# Swapping side chains on a minibinder for an archaeal universal stress protein

The target is a universal stress protein from Archaea.

Target sequence: MMKKILVAFDGSEHAIKTLDFALDLAEKCSADVTILSVSHHSTTPIGMITTPVPGEILETYSKELMDSTAKVLSDAVEKAREKTNLKIEPKLMEGRPADTIVQVAEEEKFDLIVLGSRGLSGIKRFFLGSVSNEVVNQAKCPVLVVK

Starting binder sequence: QKVVLELLDKDGKRYRFRIVAYEESEDDGDGEDRNPKFEVELSMNEDDRNFKAFLEYFEEMETDQEAFEELLEEQ

Structure prediction before any mutation:
Amino acid sequence: MMKKILVAFDGSEHAIKTLDFALDLAEKCSADVTILSVSHHSTTPIGMITTPVPGEILETYSKELMDSTAKVLSDAVEKAREKTNLKIEPKLMEGRPADTIVQVAEEEKFDLIVLGSRGLSGIKRFFLGSVSNEVVNQAKCPVLVVK
Amino acid sequence: QKVVLELLDKDGKRYRFRIVAYEESEDDGDGEDRNPKFEVELSMNEDDRNFKAFLEYFEEMETDQEAFEELLEEQ
């Protein structure tokens, strides 16, 4: 019996569609849902910058990205809770998205990972197709990719 | 709603399925090249205790019964 579903969420329109699909599935299974956002802040283009970026600037940027991610996640959780009586929990992590998603699913014994095949397509900050492919290849539990 | 379940790949014990749902069409007037209502890919191990439940869930979405039964017989 499926009881715990992990949904990867980056705030994109496709992520919203993905979450809606996961919530419909969760209701039919009476499963708890954790909405996971991963703040990805290691984007220093080493070797491409003639001037090193000071550590204070990098730390400030990372904090601002984390705060923004938390707000997007909080809004998604509130909207999800309005749609269902299921237990909906947020989870916010830092790191490489695919590795983090797989690790959380394994350590917290999720029965299913749900994620989209693409994310912030208007902002090419991530290779979101590669995240879903990496999760599919690495996860031990079932993975459902919403196209 | 018409649902198609297709086996994409089997690598050892791990199956990858494509599940596509289309809105019902009563005739040719609705167009011939239709976008799906949803499309998902499911990757899972045959040993997973929820394997059969997942296939039954998608069966309830009005999949082709004969194709679905043939897939289960490969177990």

All structures and outcomes here come from computational scoring of modelled interfaces, not from experiments.

## p.Arg16Glu and p.Asp48Glu

What happens when glutamate replaces both Arg16, on the binder's second strand, and Asp48, in a loop?

Result: The variant is a far poorer predicted binder than the starting design, which remains the reference. Arg16 has no steady target contact, while Asp48 rests against target Pro142. The variant cannot be placed reliably, so contacts do not reveal which swap matters.

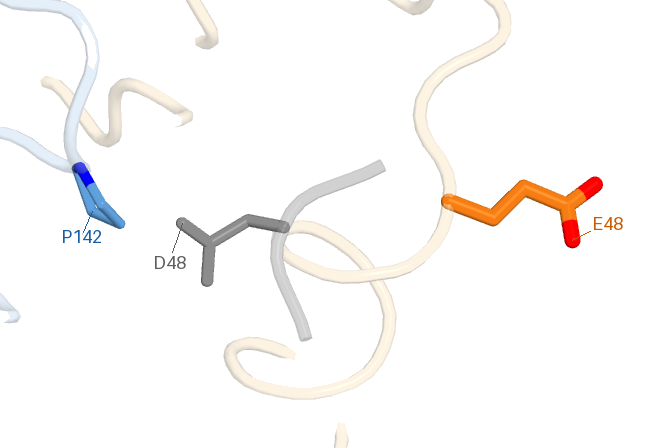
The p.Asp48Glu swap overlaid on the earlier pose, with the old side chain gray, the new one orange and target Pro142 blue. Each close-up shows one of several predicted models, with close polar atoms joined by dashes; the discussion ignores those that don't recur across predictions.

## p.Phe54Ile and p.Tyr57Phe

How does the binder fare when its first helix trades a ring for isoleucine at 54 and loses a hydroxyl at 57?

Result: It is superior by the score, and both swaps enter the reference. Ile54 keeps target Met2 and Pro142 but gives up Leu112. Phe57 retains target Leu25 and Lys28 and adds Phe21, which binder Phe58 now also reaches. Together, the swaps may seat the helix better on this largely nonpolar surface.

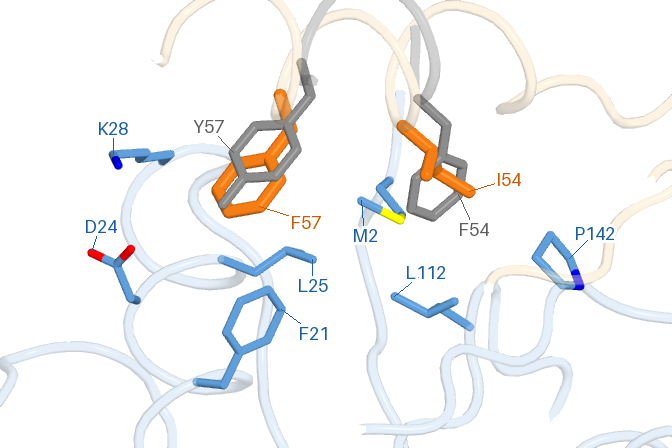
The p.Phe54Ile and p.Tyr57Phe swaps among target Met2, Phe21, Leu25, Lys28, Leu112 and Pro142.

## p.Ser43Met and p.Met44Phe

What comes of larger side chains on the binder's third strand, methionine at 43 and phenylalanine at 44?

Result: This is a poorer predicted binder than the reference. Met43 keeps the backbone hydrogen bond to target Val143 and adds packing against Val136, Val143 and Val145. Phe44, like methionine, meets target Pro142. Binder Arg14, however, shifts its hydrogen bonding from the backbone of target Lys140 and Cys141 to Val136. Extra packing evidently need not improve an interface.

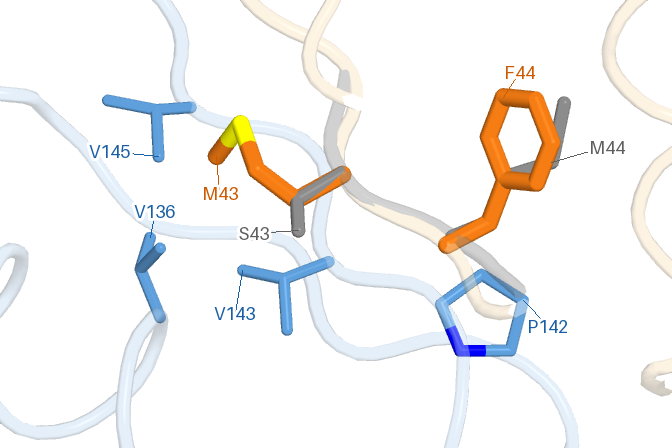
The p.Ser43Met and p.Met44Phe swaps beside target Val136, Pro142, Val143 and Val145.

## p.Glu39Arg and p.Glu41Ala

What if the same strand exchanges its glutamates at 39 and 41 for arginine and alanine?

Result: The variant is far inferior by the score. In the reference, Glu39 and Glu41 pair through their backbones with target Lys147 and Val145, respectively, and Glu41 forms a salt bridge with Lys147. No dependable pose emerges afterward. Removing that bridge while putting a positive charge near the lysine is a plausible cause.

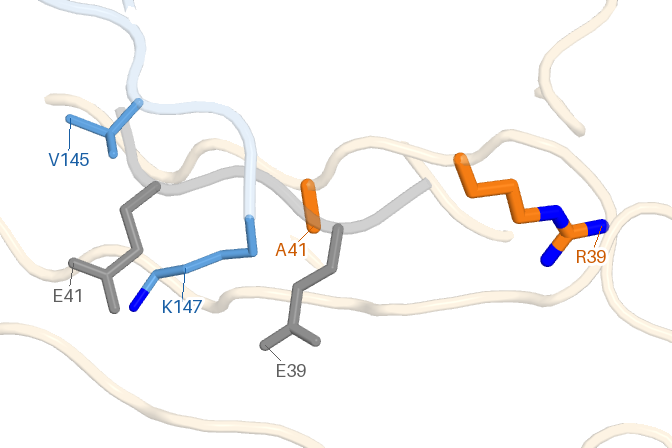
The p.Glu39Arg and p.Glu41Ala swaps overlaid on the earlier pose, with target Val145 and Lys147.

## p.Glu41Ser and p.Asp48Lys

How does the binder respond to serine at strand position 41 with lysine at loop position 48?

Result: It becomes a far poorer predicted binder. Ser41 preserves the backbone bond to target Val145 but loses the packing and salt bridge with Lys147, and Lys48 leaves target Pro142. Binder Arg14 and Asn50 also lose hydrogen bonds. New contacts, from binder Asn45 to target Lys140 and binder Ala53 to target Met2, apparently do not compensate.

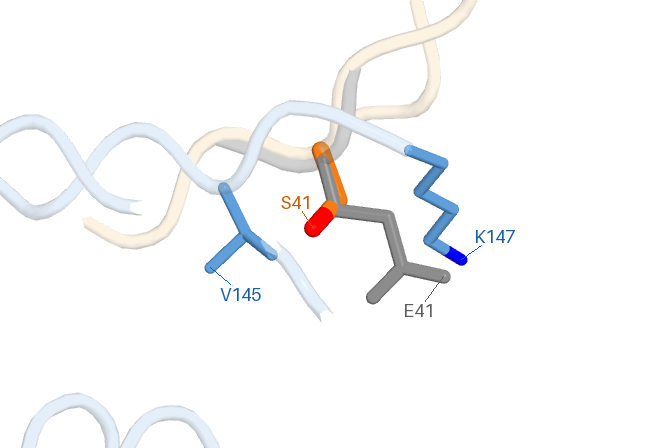
The p.Glu41Ser swap beside target Val145 and Lys147.

## p.Phe38Met and p.Leu42Phe

What follows when the binder's third strand takes methionine at 38 and phenylalanine at 42?

Result: By the score, the pair is far inferior. In the reference, Phe38 lies against target Phe21 and Leu42 against target Leu144, whereas the variant has no trustworthy placement. Losing one ring may cost packing, or adding the other may crowd the interface.

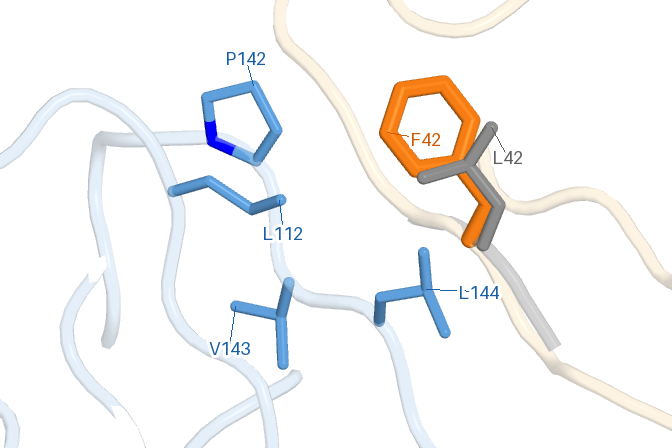
The p.Leu42Phe swap with target Leu112, Pro142, Val143 and Leu144.

## p.Asp48Asn and p.Asn50His

What do asparagine at 48 and histidine at 50 do in the binder's loop?

Result: The variant is about level by the score, and the reference stays. Asn48 still touches target Pro142, suggesting that a negative charge is dispensable here. His50 loses the hydrogen bond to target Met2's backbone, but nestles against Met1, Met2 and Asp111 and hydrogen-bonds to Asp111.

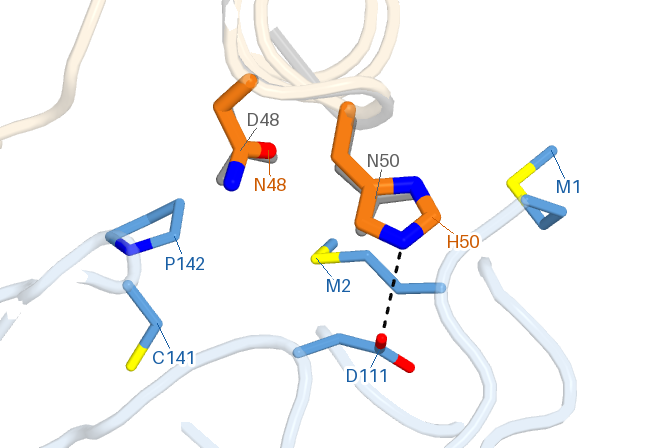
The p.Asp48Asn and p.Asn50His swaps near target Met1, Met2, Asp111 and Pro142.

## p.Phe38Tyr and p.Val40Ile

What if the binder's third strand gains a hydroxyl at 38 and an extra carbon at 40?

Result: A poorer predicted binder emerges. Tyr38 keeps target Phe21 and adds Lys17. Ile40 holds target Phe21 and Leu144 but loses Val146, so the larger side chain may fit less well. Binder Arg14 moves from target Lys140 and Cys141 to Val136, and binder Asn50 loses its bond to target Met2.

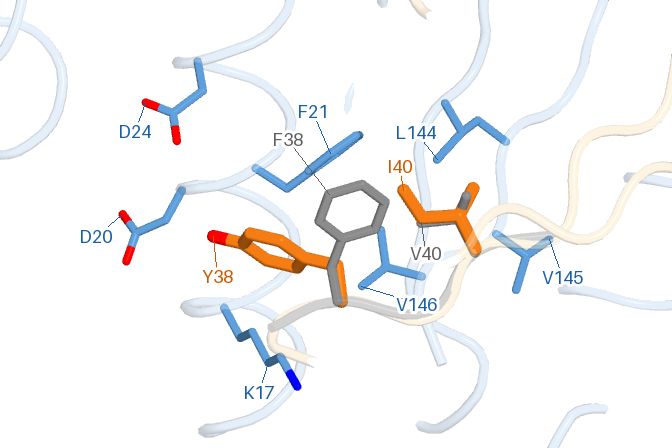
The p.Phe38Tyr and p.Val40Ile swaps among target Lys17, Phe21, Leu144 and Val146.

## p.Phe38Tyr and p.Asp48Asn

How does that tyrosine fare when paired with asparagine at binder loop position 48?

Result: Predicted binding is essentially unchanged, and neither swap is kept. Tyr38 stays on target Phe21 and hydrogen-bonds to Asp24, while Asn48 maintains contact with target Pro142. Binder Arg14 shifts just as in the previous variant, which points toward Ile40 as the likelier liability there.

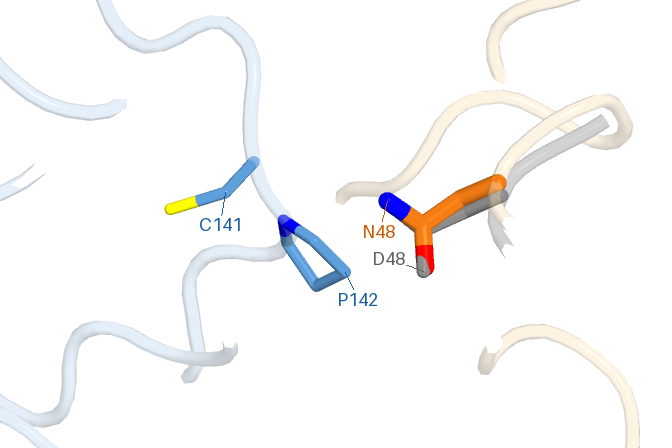
The p.Asp48Asn swap beside target Cys141 and Pro142.

## p.Phe38Trp and p.Ile54Leu

What about tryptophan at binder strand position 38 and leucine at helix position 54?

Result: The variant roughly ties with the reference, which stands. Trp38 covers target Phe21 and Leu54 meets target Met2 and Pro142, as their predecessors do. Binder Arg14 adds a bond to the backbone of target Ala139. Both swapped positions seem to tolerate a new shape with similar chemistry.

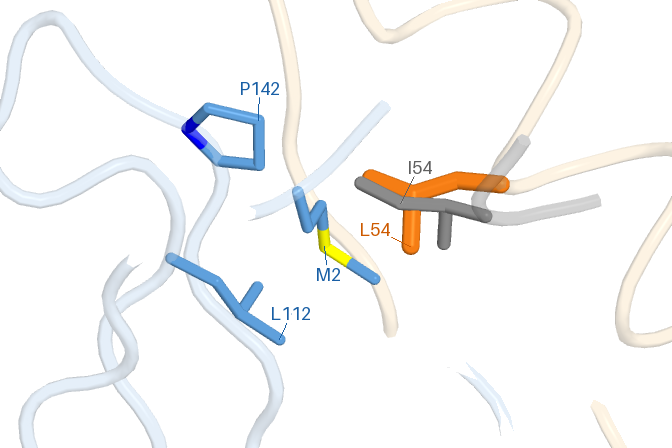
The p.Ile54Leu swap with target Met2, Leu112 and Pro142.

## p.Arg14Lys and p.Arg49Lys

What happens when lysine replaces binder Arg14, on the second strand, and Arg49, in the loop?

Result: This is a better predicted binder and becomes the reference. Lys14 hydrogen-bonds to the backbone of target Val136 in place of Lys140 and Cys141. Lys49 forms a salt bridge with target Asp111, where arginine has no steady partner, although binder Asn50 loses its bond to target Met2. The bridge may contribute, but neither swap is tested alone.

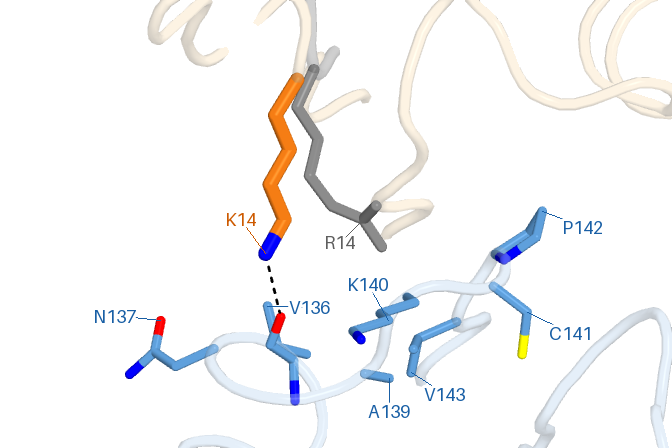
The p.Arg14Lys swap near target Val136, Lys140 and Cys141.

## p.Asp48His and p.Phe57Tyr

How does the binder fare with histidine at loop position 48 and tyrosine back at helix position 57?

Result: It is inferior by the score. His48 touches target Cys141 as well as Pro142, and Tyr57 keeps target Leu25 and Lys28. The losses lie nearby: binder Asn50 leaves target Met2, and binder Phe58 leaves target Phe21. Phe58 also lacks that contact in the starting design, so Tyr57 may unsettle the helix's packing.

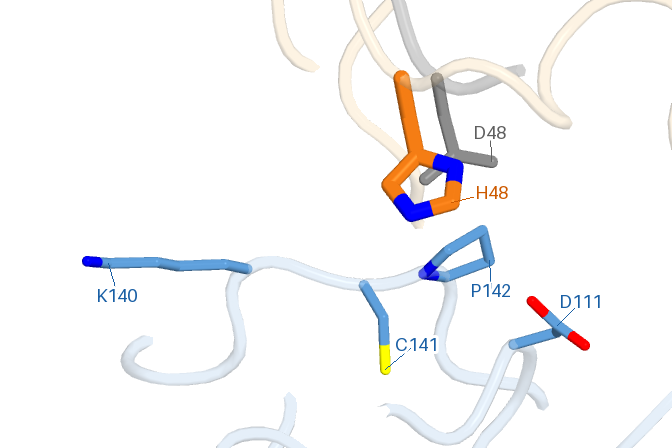
The p.Asp48His swap with target Asp111, Lys140, Cys141 and Pro142.

## p.Lys14Asn and p.Phe58Arg

What comes of asparagine at binder strand position 14 and arginine at helix position 58?

Result: The variant is a far poorer predicted binder. In the reference, Lys14 bonds to target Val136 and Phe58 sits against target Phe21 and Leu144. The new complex is too uncertain to assign contacts, but a charged arginine would probably suit that hydrophobic patch badly.

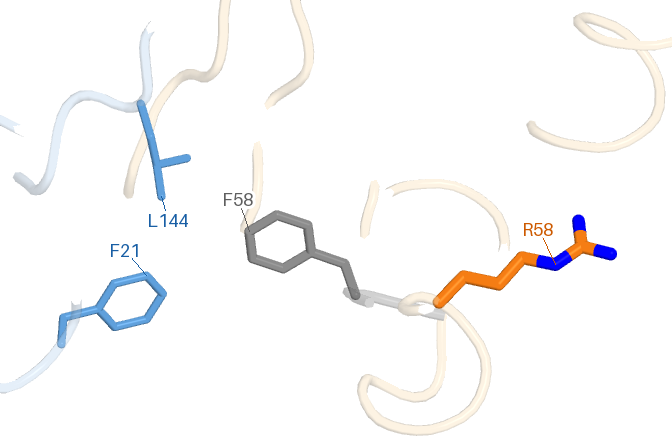
The p.Phe58Arg swap overlaid on the earlier pose, with target Phe21 and Leu144.

## p.Phe38His and p.Glu62His

What if histidine occupies both strand position 38 and loop position 62 of the binder?

Result: This design is far inferior by the score. His38 only grazes target Phe21, position 62 has no steady contact either way, and binder Asn50 gains a bond to target Met1's backbone. Histidine's smaller, more polar ring probably cannot supply the packing that phenylalanine, tyrosine and tryptophan provide.

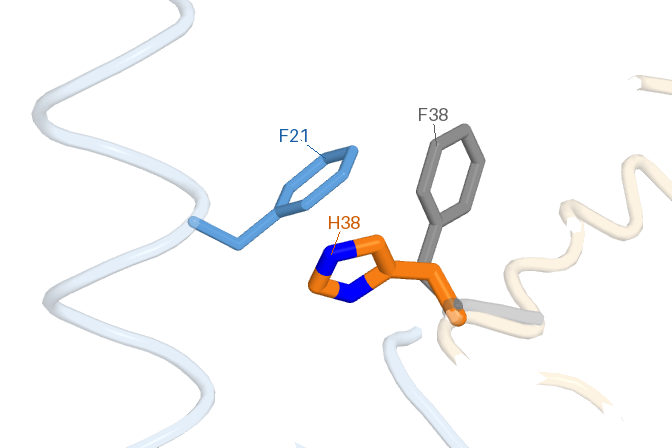
The p.Phe38His swap beside target Phe21.

## p.Lys14Arg and p.Arg16Leu

What follows when the binder's second strand regains arginine at 14 and takes leucine at 16?

Result: The pair makes a poorer predicted binder. Arg14 merely brushes target Val136, without lysine's hydrogen bond, while binder Asn50 recovers its bond to target Met2. Neither residue at 16 steadily touches the target, so contacts cannot explain any effect of that swap.

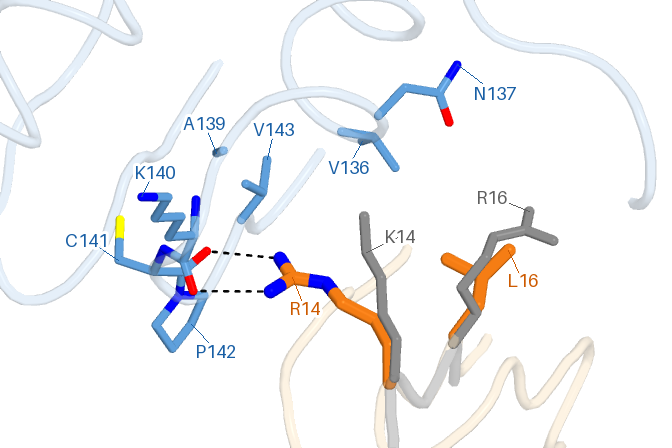
The p.Lys14Arg and p.Arg16Leu swaps with target Val136, Lys140 and Cys141.

## p.Lys14Arg and p.Ser25Gly

How does the same arginine do alongside glycine at binder loop position 25?

Result: It is comparable by the score, leaving the reference in place. Arg14 bonds to the backbone of target Lys140 and Cys141 instead of Val136, and position 25 remains without a steady partner. Binder Asn50 bonds to target Met2, and binder Phe57 gains target Phe21. Arginine thus seems acceptable at 14, casting suspicion on Leu16 in the previous variant.

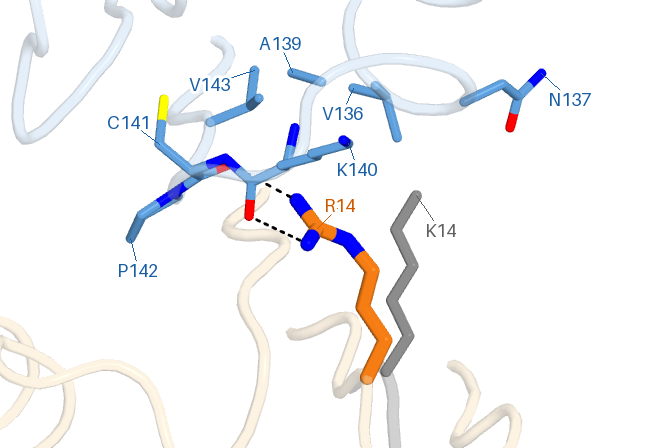
The p.Lys14Arg swap near target Val136, Lys140 and Cys141.

## p.Lys14Phe and p.Val40Ile

What do phenylalanine at 14 and isoleucine at 40 bring to the binder's strands?

Result: The variant is inferior by the score. Phe14 loses the bond to target Val136, and Ile40 again keeps target Phe21 and Leu144 but misses Val146. Binder Asn50 and Leu71 gain contacts with target Asp111 and Asp24, respectively. The repeated loss suggests that valine fits better at 40, though Phe14 may share responsibility.

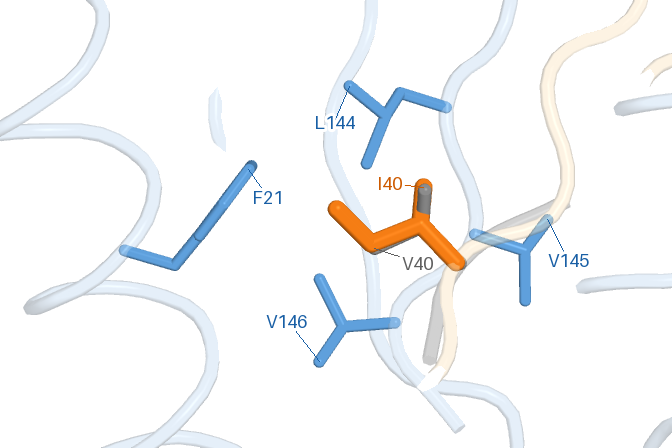
The p.Val40Ile swap among target Phe21, Leu144, Val145 and Val146.

## p.Lys14Gln and p.Ser43Ala

What happens with glutamine at 14 and alanine at 43 on those strands?

Result: Predicted binding stays about the same, and the reference is retained. Gln14 gives up target Val136 without finding another steady partner, while binder Asn50 regains its bond to target Met2. Ala43 preserves the backbone pairing with target Val143, which needs no serine hydroxyl. The hydrogen bond from position 14 appears dispensable.

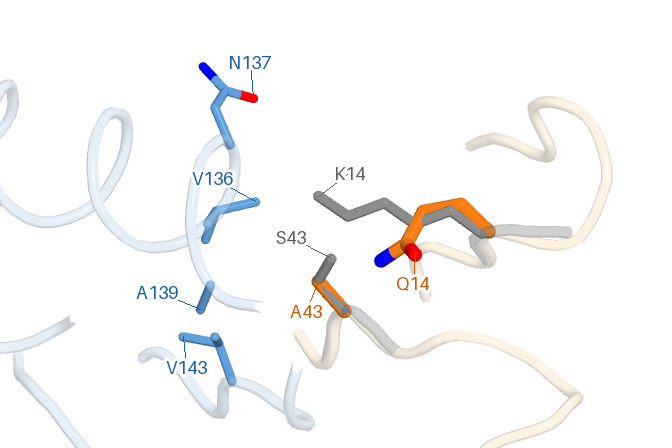
The p.Lys14Gln and p.Ser43Ala swaps with target Val136, Asn137, Ala139 and Val143.

## The design with p.Arg14Lys, p.Arg49Lys, p.Phe54Ile and p.Tyr57Phe

The best design overall carries these four swaps. It is a far better predicted binder than the starting design, and its interface is modelled with confidence.

Final binder sequence: QKVVLELLDKDGKKYRFRIVAYEESEDDGDGEDRNPKFEVELSMNEDDKNFKAILEFFEEMETDQEAFEELLEEQ

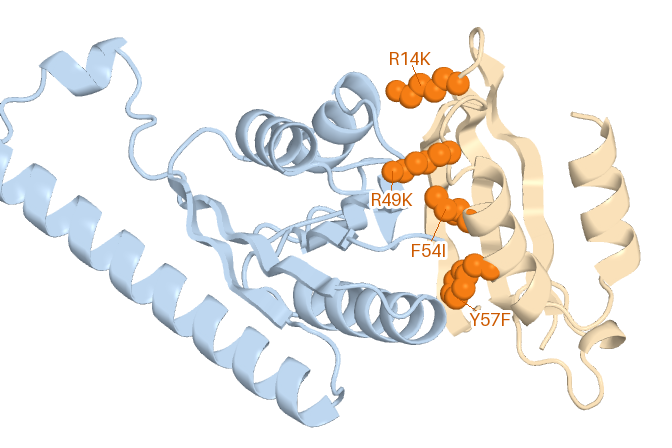
The whole final complex, with the target pale blue, the binder pale orange and side chains that differ from the start as orange spheres.

## What the target wants from a binder

The predictions favor a binder strand whose positions 39, 41 and 43 pair with the backbone of target Lys147, Val145 and Val143. Side-chain preferences are inferred from paired swaps. They point to a large aromatic ring at 38 against target Phe21, valine at 40 against target Phe21, Leu144 and Val146, and leucine at 42 against target Leu144. A small residue suffices at 43, and binder Met44 rests on target Pro142.

On the helix, the favored set is isoleucine or leucine at 54 for target Met2 and Pro142, phenylalanine at 57 for target Leu25 and Lys28, and phenylalanine at 58 for target Phe21 and Leu144. Around this nonpolar core, the predictions favor complementary charges: binder Glu41 with target Lys147, and binder Lys49 with target Asp111. Aspartate or asparagine suits binder position 48, while 14 accepts lysine, arginine or glutamine.

The same predictions argue against removing the binder's glutamates at 39 and 41, putting histidine at 38 or arginine at 58, and adding bulk at 40, 42 or the 43–44 pair. Binder Arg16 also seems worth keeping, since both variants that replace it are poorer predicted binders, although it makes no steady contact with the target.